Fitting an antibody to a DUF2190 family protein

A methionine in a threonine-rich loop was the most distinctive residue of the site on this target, a DUF2190 family protein from Bacillota, of which the sequence may be a single domain. The binder was an antibody Fv with a heavy chain (HC) and a light chain (LC). Every structure and outcome here came from a prediction model, and none from a laboratory measurement.

The target: MKVSYEGVAEQVATFQVDTTDTTMLTPGAAVALSGNGTVKACPASATPAGVVRSVENGMAAVQVAGYMRFPCAEAMTVGYAQLALDSSKKLAAGSTGRGGLVTDVDGDTDTCGVIFC

The starting antibody: VH: DVQLQESGPSLVKPSQTLSLTCSVTGDSIKYDLTSWIRKFPGNRLEYMGYVYFFGFTDYNPSLKSRISITRDTSKNQYYLDLNSVTTEDTATYYCANEQHEYWGQGTLVTVSA VL: DIVLTQSPATLSVTPGNSVSLSCRASQSIGNFLHWYQQKSHESPRLLIKAASARESGIPSRFSGSGSGTDFTLSINSVETEDFGMYFCQQAFDTPFTFGGGTKLEIK

Co-folded model of the target and the binder:
Amino acid sequence: MKVSYEGVAEQVATFQVDTTDTTMLTPGAAVALSGNGTVKACPASATPAGVVRSVENGMAAVQVAGYMRFPCAEAMTVGYAQLALDSSKKLAAGSTGRGGLVTDVDGDTDTCGVIFC
Amino acid sequence: DVQLQESGPSLVKPSQTLSLTCSVTGDSIKYDLTSWIRKFPGNRLEYMGYVYFFGFTDYNPSLKSRISITRDTSKNQYYLDLNSVTTEDTATYYCANEQHEYWGQGTLVTVSA
Amino acid sequence: DIVLTQSPATLSVTPGNSVSLSCRASQSIGNFLHWYQQKSHESPRLLIKAASARESGIPSRFSGSGSGTDFTLSINSVETEDFGMYFCQQAFDTPFTFGGGTKLEIK
């Protein structure tokens, strides 16, 4: 049985899509800031600012706070952690990154849920 | 190495629902967004929509009332349902991953009485 | 919806010659344009992302250029395996529309 945190304190903001990045942004993609009001696909080993909800007219609606799910490293465990993407673009705990609460880890899908504030 | 393969009926009658499956295998299958694209006779391509790994979707507005894209993560399968088809829905249907680097082989669906 | 207009509709070329294929967008789309090749009885194959970034495994004779509304795919010294359909697609605004295609054919 899985509990759901979807909709908890969701905050969505609109950003320009970085024209220098070659990665197509689609709904669900993790993004990082690449300039003032501008996002690109979150690089490996970088800290995600949020997840794309939609793309319209060269702009992305990005969820920046609340409950989000990410592909995660196999060793991910629940609890507070500093979180960033690893070299395979999976969310991992480490010494740097964005503080968040890992609320659940699904070993069948290799995903985790995280509440970011 | 990712592989995608479409499956489903090749003939559908008008007013019925067209239902297709995209089966995904390979290293990155658990999180890859899958989109559906179709190619009409005459070589016109149409983006149909995406589903991302929690079932949130982005549909072409021209299809929004008739289309449903879903997934089953336990089977690594993505599903396209297109309701109330007409002969104008005759096309080759493709699934592709998020960045469109990998496409299935396509499946021709003919809508005919 | 953003309309992509590809020209010419058909381009006949002798192998060894160079060609350019045009894609024009109905509004500025920055560099958010992709190019695909589709040979007979095959699936589309991604060639170029973001107007000019060649995909891994794509021969260097393929190159892309342009930004805004006018984009070009160039094939330097066309080879026999290059014949088929070529499509552009914009990634600026959903729906992510495709152009009508250019058929590259022998002679």

Numbering ran sequentially along each chain, not by an antibody convention. At the start, the methionine, target Met24, lay against HC Gln99, LC Ala91 and LC Phe96. The HC also reached target Arg69 to Pro71 and Asp110, while the LC reached Thr19, Thr22 and Glu56 to Gly58. In each round a script edited the parent sequence, meaning the best design so far, and the variant was compared with that parent.

Round 1. With LC Q27S+F92Y, computed binding went down. LC Phe92 had rested on target Asn57 and Gly58, with a main-chain hydrogen bond to Gly58, while LC Gln27 only grazed Asn57. The variant could not be placed reliably, so neither edit could be singled out, and both were dropped.

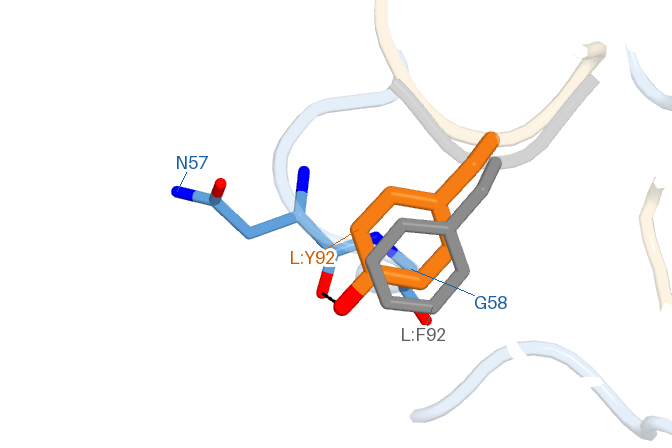
LC F92Y beside target Asn57 and Gly58, with the old side chain gray, the new one orange and target residues blue. These views use one predicted model apiece and draw its polar contacts as dashes; the text follows the consensus of the predictions, so the two can differ.

Round 2. HC L33Y was predicted to bind much more weakly. HC Leu33, in CDR-H1, had only brushed target Thr26 and Pro27, and the tyrosine variant had no trustworthy pose. The larger ring may have been hard to accommodate among this parent's other side chains. Leucine stayed.

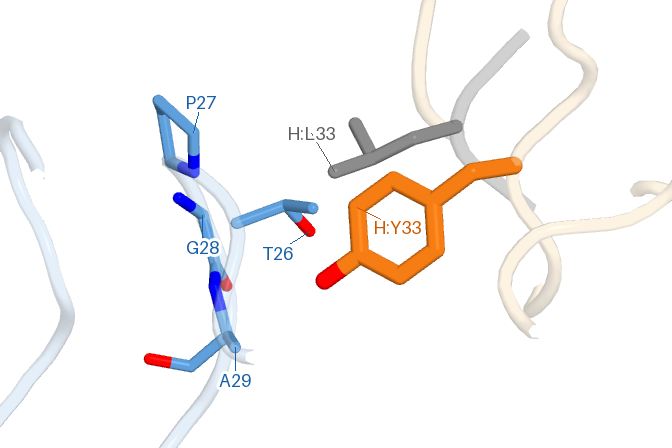
HC L33Y near target Thr26, Pro27, Gly28 and Ala29.

Round 3. HC L33F+E98L was computed to be strongly unfavorable. It put a ring at HC position 33 and removed the CDR-H3 carboxylate that had hydrogen-bonded to target Thr26, a bond that a leucine side chain cannot make. The pose was uncertain, either edit could have been responsible, and neither was kept.

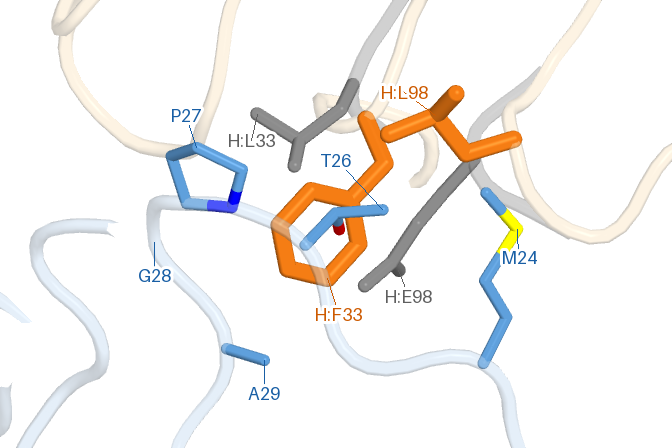
HC L33F+E98L, laid onto the parent's pose, near target Met24 and Thr26 to Ala29.

Round 4. HC Y31N+F54G lowered computed binding. HC Tyr31 had lain against target Pro71 and Asp110 and bonded to the Asp110 backbone, while HC Phe54 had covered Arg69. Losing these broad rings plausibly left the patch poorly covered, though no dependable structure showed it. The parent sequence stood.

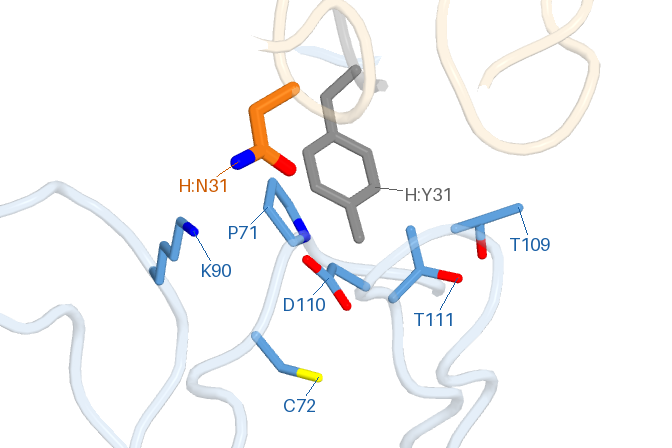
HC Y31N near target Pro71, Lys90 and Asp110.

Round 5. For HC K30T+Y31G+F54G, the prediction was weaker binding. The same rings were removed, along with HC Lys30, which had formed a salt bridge with target Asp110 and a hydrogen bond to the Asp108 backbone. Threonine is too short and lacks the charge to stand in for lysine. The model settled on no clear pose, and the edits were discarded.

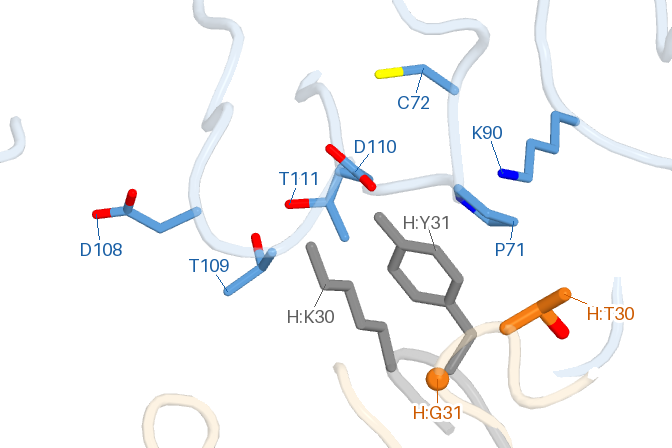
HC K30T+Y31G, laid onto the parent's pose, near target Pro71 and Asp108 to Thr111.

Round 6. HC Q99S with LC H34L+A53N sent computed binding down. HC Gln99 had touched target Thr23 and Met24 and bonded to the Met24 backbone. LC His34 and Ala53 had only skimmed Met24 and Thr22, respectively. Serine may have lacked glutamine's reach, but the unresolved pose left the cause open. None of the edits carried forward.

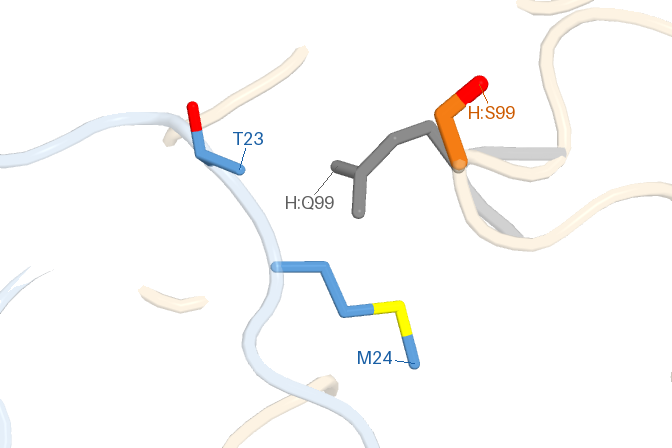
HC Q99S, laid onto the parent's pose, beside target Thr23 and Met24.

Round 7. HC Y50A with LC F32L+T94I was computed to be unfavorable. HC Tyr50 had met target Thr26, LC Phe32 had covered Val17 and Thr19, and LC Thr94 had just reached Val55. Trimming the two aromatic residues may have cost contact surface, although the variant's placement was too uncertain to tell. The parent sequence was retained.

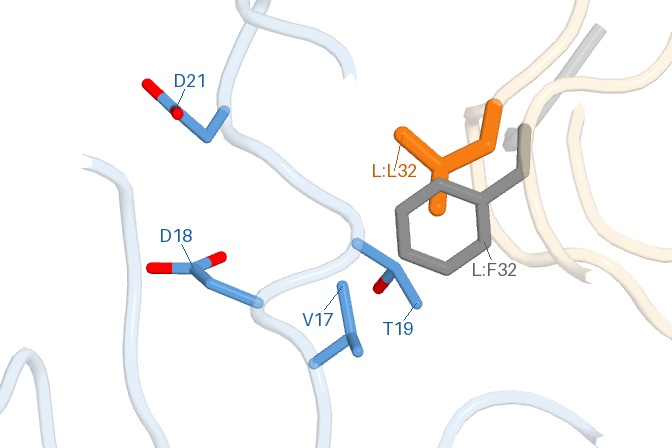
LC F32L near target Val17, Asp18, Thr19 and Asp21.

Round 8. With HC L33Y and LC A91F+T94E, computed binding went up. In CDR-L3, Phe91 spanned target Met24 and Thr26, where alanine had reached only Met24. LC Glu94 turned a glancing contact into a close fit against Pro27 and Val55, bonding to the Val55 backbone through both main chain and side chain. LC Phe32 and His34 also closed on Met24, though HC Tyr50 lost its contact with Thr26. HC Tyr33 touched the target only lightly. Because it had been harmful alone in round 2, the LC edits probably offset it or changed its surroundings. All three entered the parent sequence.

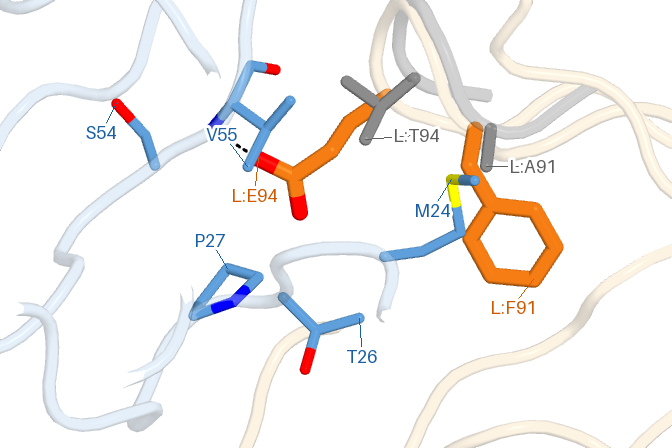
LC A91F+T94E with target Met24, Thr26, Pro27, Ser54 and Val55.

Round 9. HC E98Y made computed binding fall sharply. HC Glu98 had hydrogen-bonded to target Thr26, and its replacement gave no reliable pose. This lone edit suggested that a bulky ring was a poor substitute for a flexible polar side chain here. Glutamate stayed.

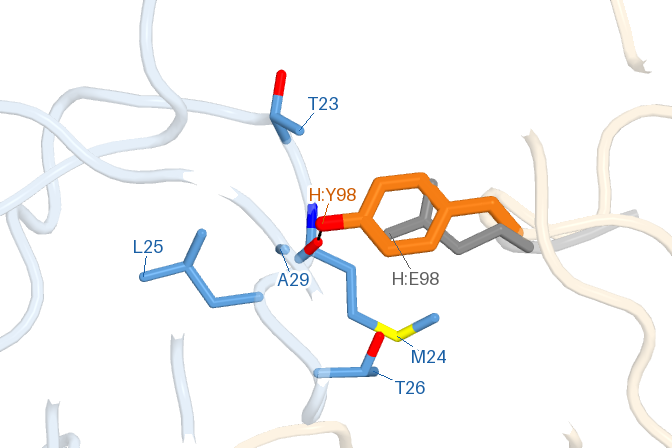
HC E98Y near target Thr23 to Thr26 and Ala29.

Round 10. LC F91Y was predicted to bind more tightly. The new ring kept target Met24 but gave up Thr26. The neighbors rearranged, with HC Gln99, HC His100 and LC Phe96 moving against Met24 as LC Phe32 and His34 withdrew. The added hydroxyl showed no hydrogen bond to the target, so a better fit around the methionine was only a possible explanation. Tyr91 was carried forward.

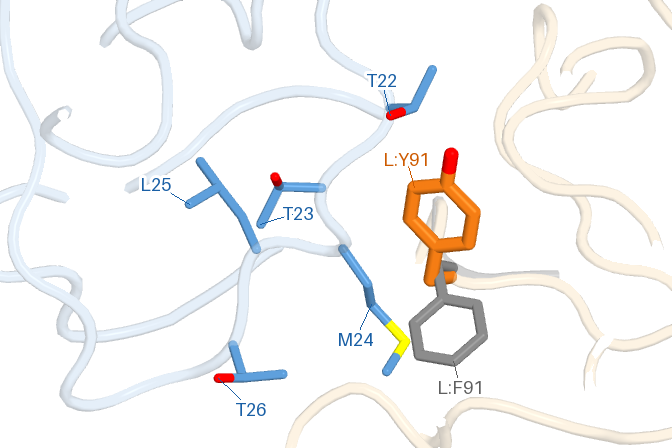
LC F91Y beside target Thr22 to Thr26, including Met24.

Round 11. HC F54N+F56Y with LC D93N was predicted to bind more weakly. HC Asn54 stayed on target Arg69 and bonded to its backbone, but lost the contact that phenylalanine had made with Thr109. HC Tyr56 left Pro27 for Gly28, Val51 and Arg53. LC Asn93 preserved the bond to the Asn57 backbone and also touched Glu56. Elsewhere, HC Phe53 lost Arg69 and LC Phe96 lost Val55. The new contacts apparently did not repay the losses, and the edits were dropped.

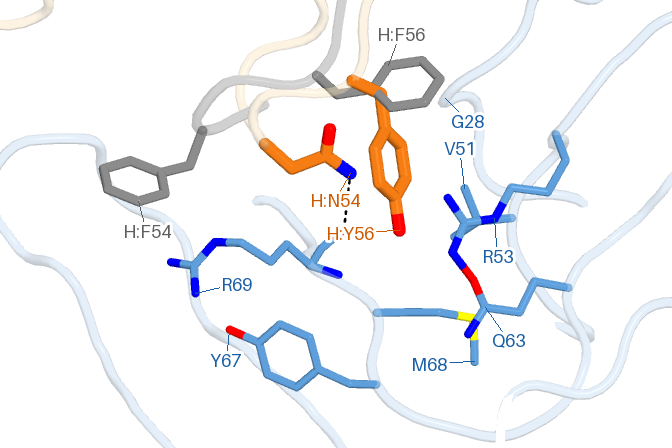
HC F54N+F56Y near target Gly28, Val51, Arg53 and Arg69.

Round 12. HC Y31F with LC N31Y+F92V was computed to be highly unfavorable. HC Tyr31 lost the hydroxyl available for its bond to target Lys90, and LC Asn31 lost the amide suited to bonding with the Thr19 backbone. At LC position 92, a short branched side chain replaced the ring over Asn57 and Gly58. With no credible pose, these costs could not be separated. The parent sequence stood.

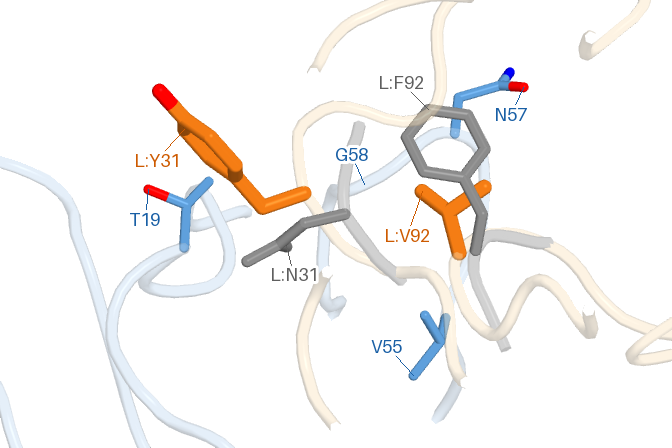
LC N31Y+F92V near target Thr19, Val55, Asn57 and Gly58.

Round 13. Computed binding dropped steeply with HC E98Y+Q99D. HC Tyr98 lay against target Thr23 and Thr26 and bonded to the Met24 backbone, but glutamate's hydrogen bond to Thr26 was gone. The shorter HC Asp99 kept its bond to the Met24 backbone while losing close contact with that residue. As in round 9, tyrosine seemed a poor match at position 98, even though it now had partners. Both edits were rejected.

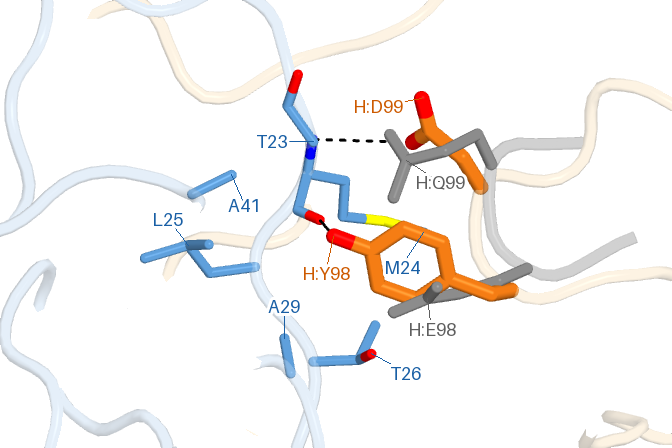
HC E98Y+Q99D with target Thr23, Met24 and Thr26.

Round 14. LC F32R+L33V raised computed binding. In CDR-L1, Phe32 had touched target Val17, Thr19 and Gly58. Arg32 kept Thr19 and added hydrogen bonds to the backbone of Asp21 and Thr23, a natural role for a guanidinium group facing a loop's exposed carbonyls. LC position 33 had no lasting target contact before or after, and HC Tyr33 gained a bond to the Gly28 backbone. Arginine was the likelier contributor but was never tested alone. Both edits were kept.

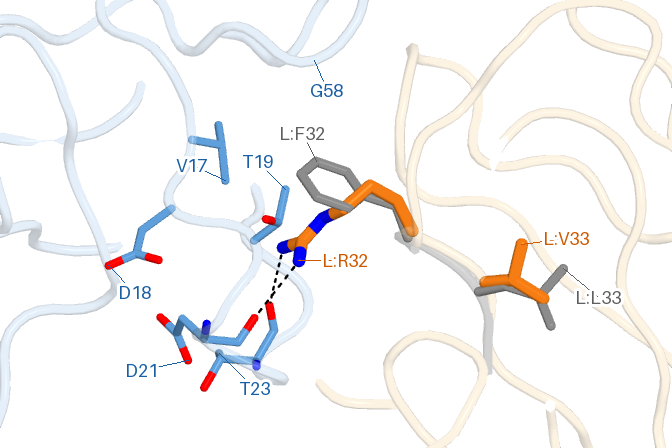
LC F32R+L33V near target Val17, Thr19, Asp21, Thr23 and Gly58.

Round 15. With HC E98Q and LC E94R, predicted binding weakened. HC Gln98 preserved glutamate's contacts with target Thr26. LC Arg94 kept the main-chain bond to Val55 but lost the side-chain bond and the fit against Pro27 and Val55, lying against Glu56 instead. Arginine cannot accept a hydrogen bond from a backbone amide as glutamate can, which made it the more plausible cause. Neither edit was adopted.

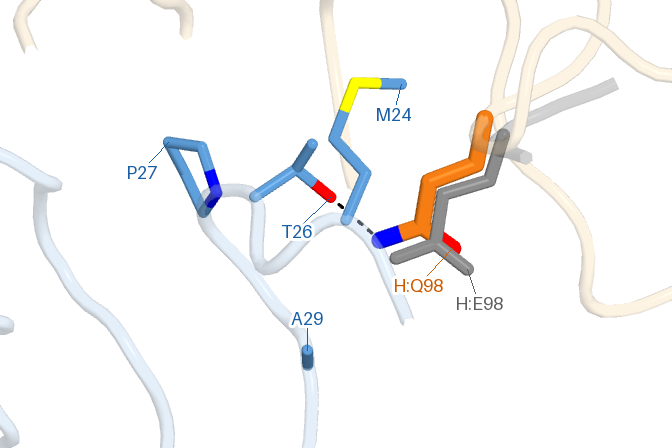
HC E98Q beside target Met24, Thr26, Pro27 and Ala29.

Round 16. HC F53M+Q99Y with LC F92S was predicted to bind far more weakly. HC Met53 held target Pro71 and Thr111 but lost Phe70. HC Tyr99 touched Thr23, giving up glutamine's hydrogen bond and contact with Met24. LC Ser92 bonded to the backbone of Glu56 and Gly58 but no longer covered Asn57 and Gly58. HC Glu98 also lost Thr26, and LC Asp93 came near the like charge of Glu56. The damage appeared widely spread, and the variant was discarded.

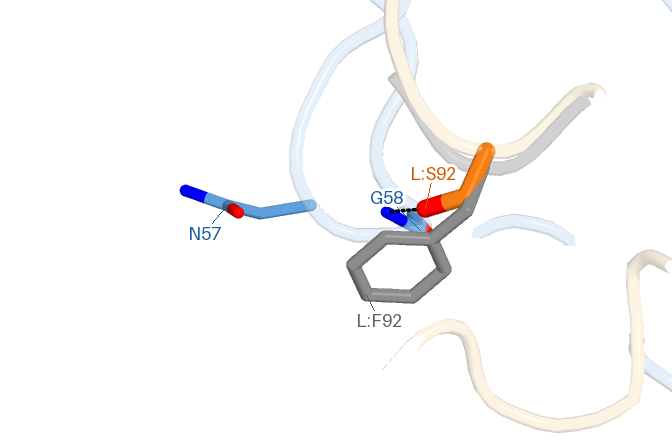
LC F92S beside target Asn57 and Gly58.

Round 17. HC F53Y left computed binding essentially unchanged. The ring stayed on target Pro71 and Thr111 but lost Phe70, and its hydroxyl found no partner on the target. The salt bridge from HC Lys30 to Asp110 also disappeared, suggesting that it was not essential in this setting. Phenylalanine was retained.

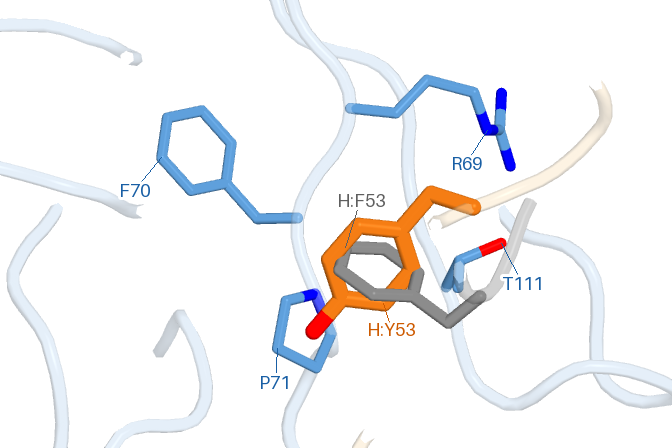
HC F53Y with target Arg69, Phe70, Pro71 and Thr111.

Round 18. LC A53V+P95H was computed to be favorable. In CDR-L2, Val53 sat against target Thr22, which alanine had scarcely reached, and its branched hydrocarbon plausibly suited threonine's methyl group. LC position 95 made no persistent target contact as either residue, though replacing proline could have altered CDR-L3. LC Arg32 gained a bond to the Thr19 backbone, LC Tyr91 gained one to the Thr22 backbone, and LC His34 returned to Met24. HC Tyr31, Tyr33 and Glu98 each lost some contact. The two edits were kept, with their shares of the gain unresolved.

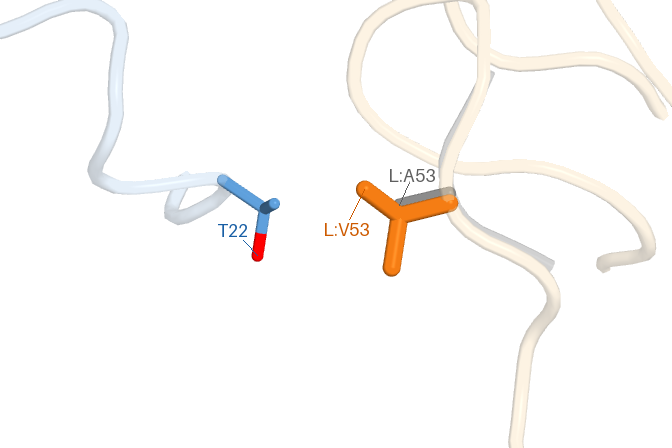
LC A53V beside target Thr22.

That variant was the best overall. It carried HC L33Y and LC F32R+L33V+A53V+A91Y+T94E+P95H, had a confidently modelled interface, and was predicted to bind far more tightly than the starting antibody.

The final antibody: VH: DVQLQESGPSLVKPSQTLSLTCSVTGDSIKYDYTSWIRKFPGNRLEYMGYVYFFGFTDYNPSLKSRISITRDTSKNQYYLDLNSVTTEDTATYYCANEQHEYWGQGTLVTVSA VL: DIVLTQSPATLSVTPGNSVSLSCRASQSIGNRVHWYQQKSHESPRLLIKAASVRESGIPSRFSGSGSGTDFTLSINSVETEDFGMYFCQQYFDEHFTFGGGTKLEIK

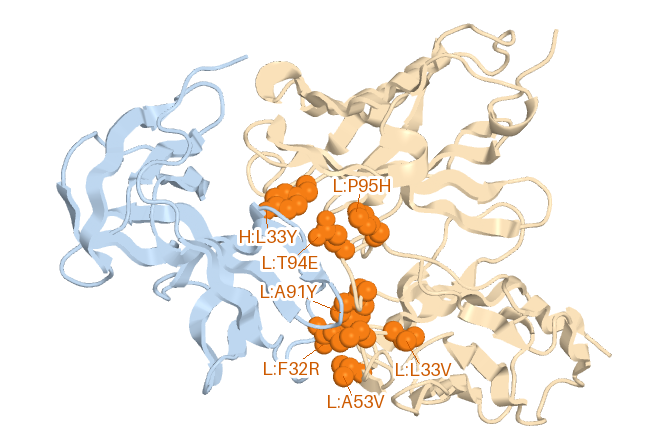
The whole final complex, with the target pale blue, the binder pale orange and side chains that differ from the start shown as orange spheres.

The predictions favored a binder that enclosed target Met24 and hydrogen-bonded to the loop around it. LC Tyr91 was preferred to phenylalanine there, and shared the methionine with LC His34, LC Phe96, HC His100 and HC Gln99, whose long polar side chain also reached its backbone. The best designs offered a long hydrogen-bond donor, LC Arg32, to the backbone from Thr19 to Thr23, and an acceptor, LC Glu94, to the Val55 backbone. The final one added a small hydrophobic residue, LC Val53, at Thr22. These choices arrived with other edits, so their individual value remained an inference.

Around that center, the favored designs kept aromatic residues: LC Phe92 on target Asn57 and Gly58, HC Tyr50 on Thr26 and Pro27, HC Tyr31 at Lys90, HC Phe54 on Arg69, and phenylalanine or tyrosine at HC position 53 against Pro71. The predictions argued against replacing HC Glu98, especially with tyrosine, even though its bond to Thr26 was not evident in the final interface. They also disfavored HC Tyr33 without its accompanying LC edits, and combinations that shrank the contacting rings, replaced HC Gln99 or reversed the charge at LC position 94.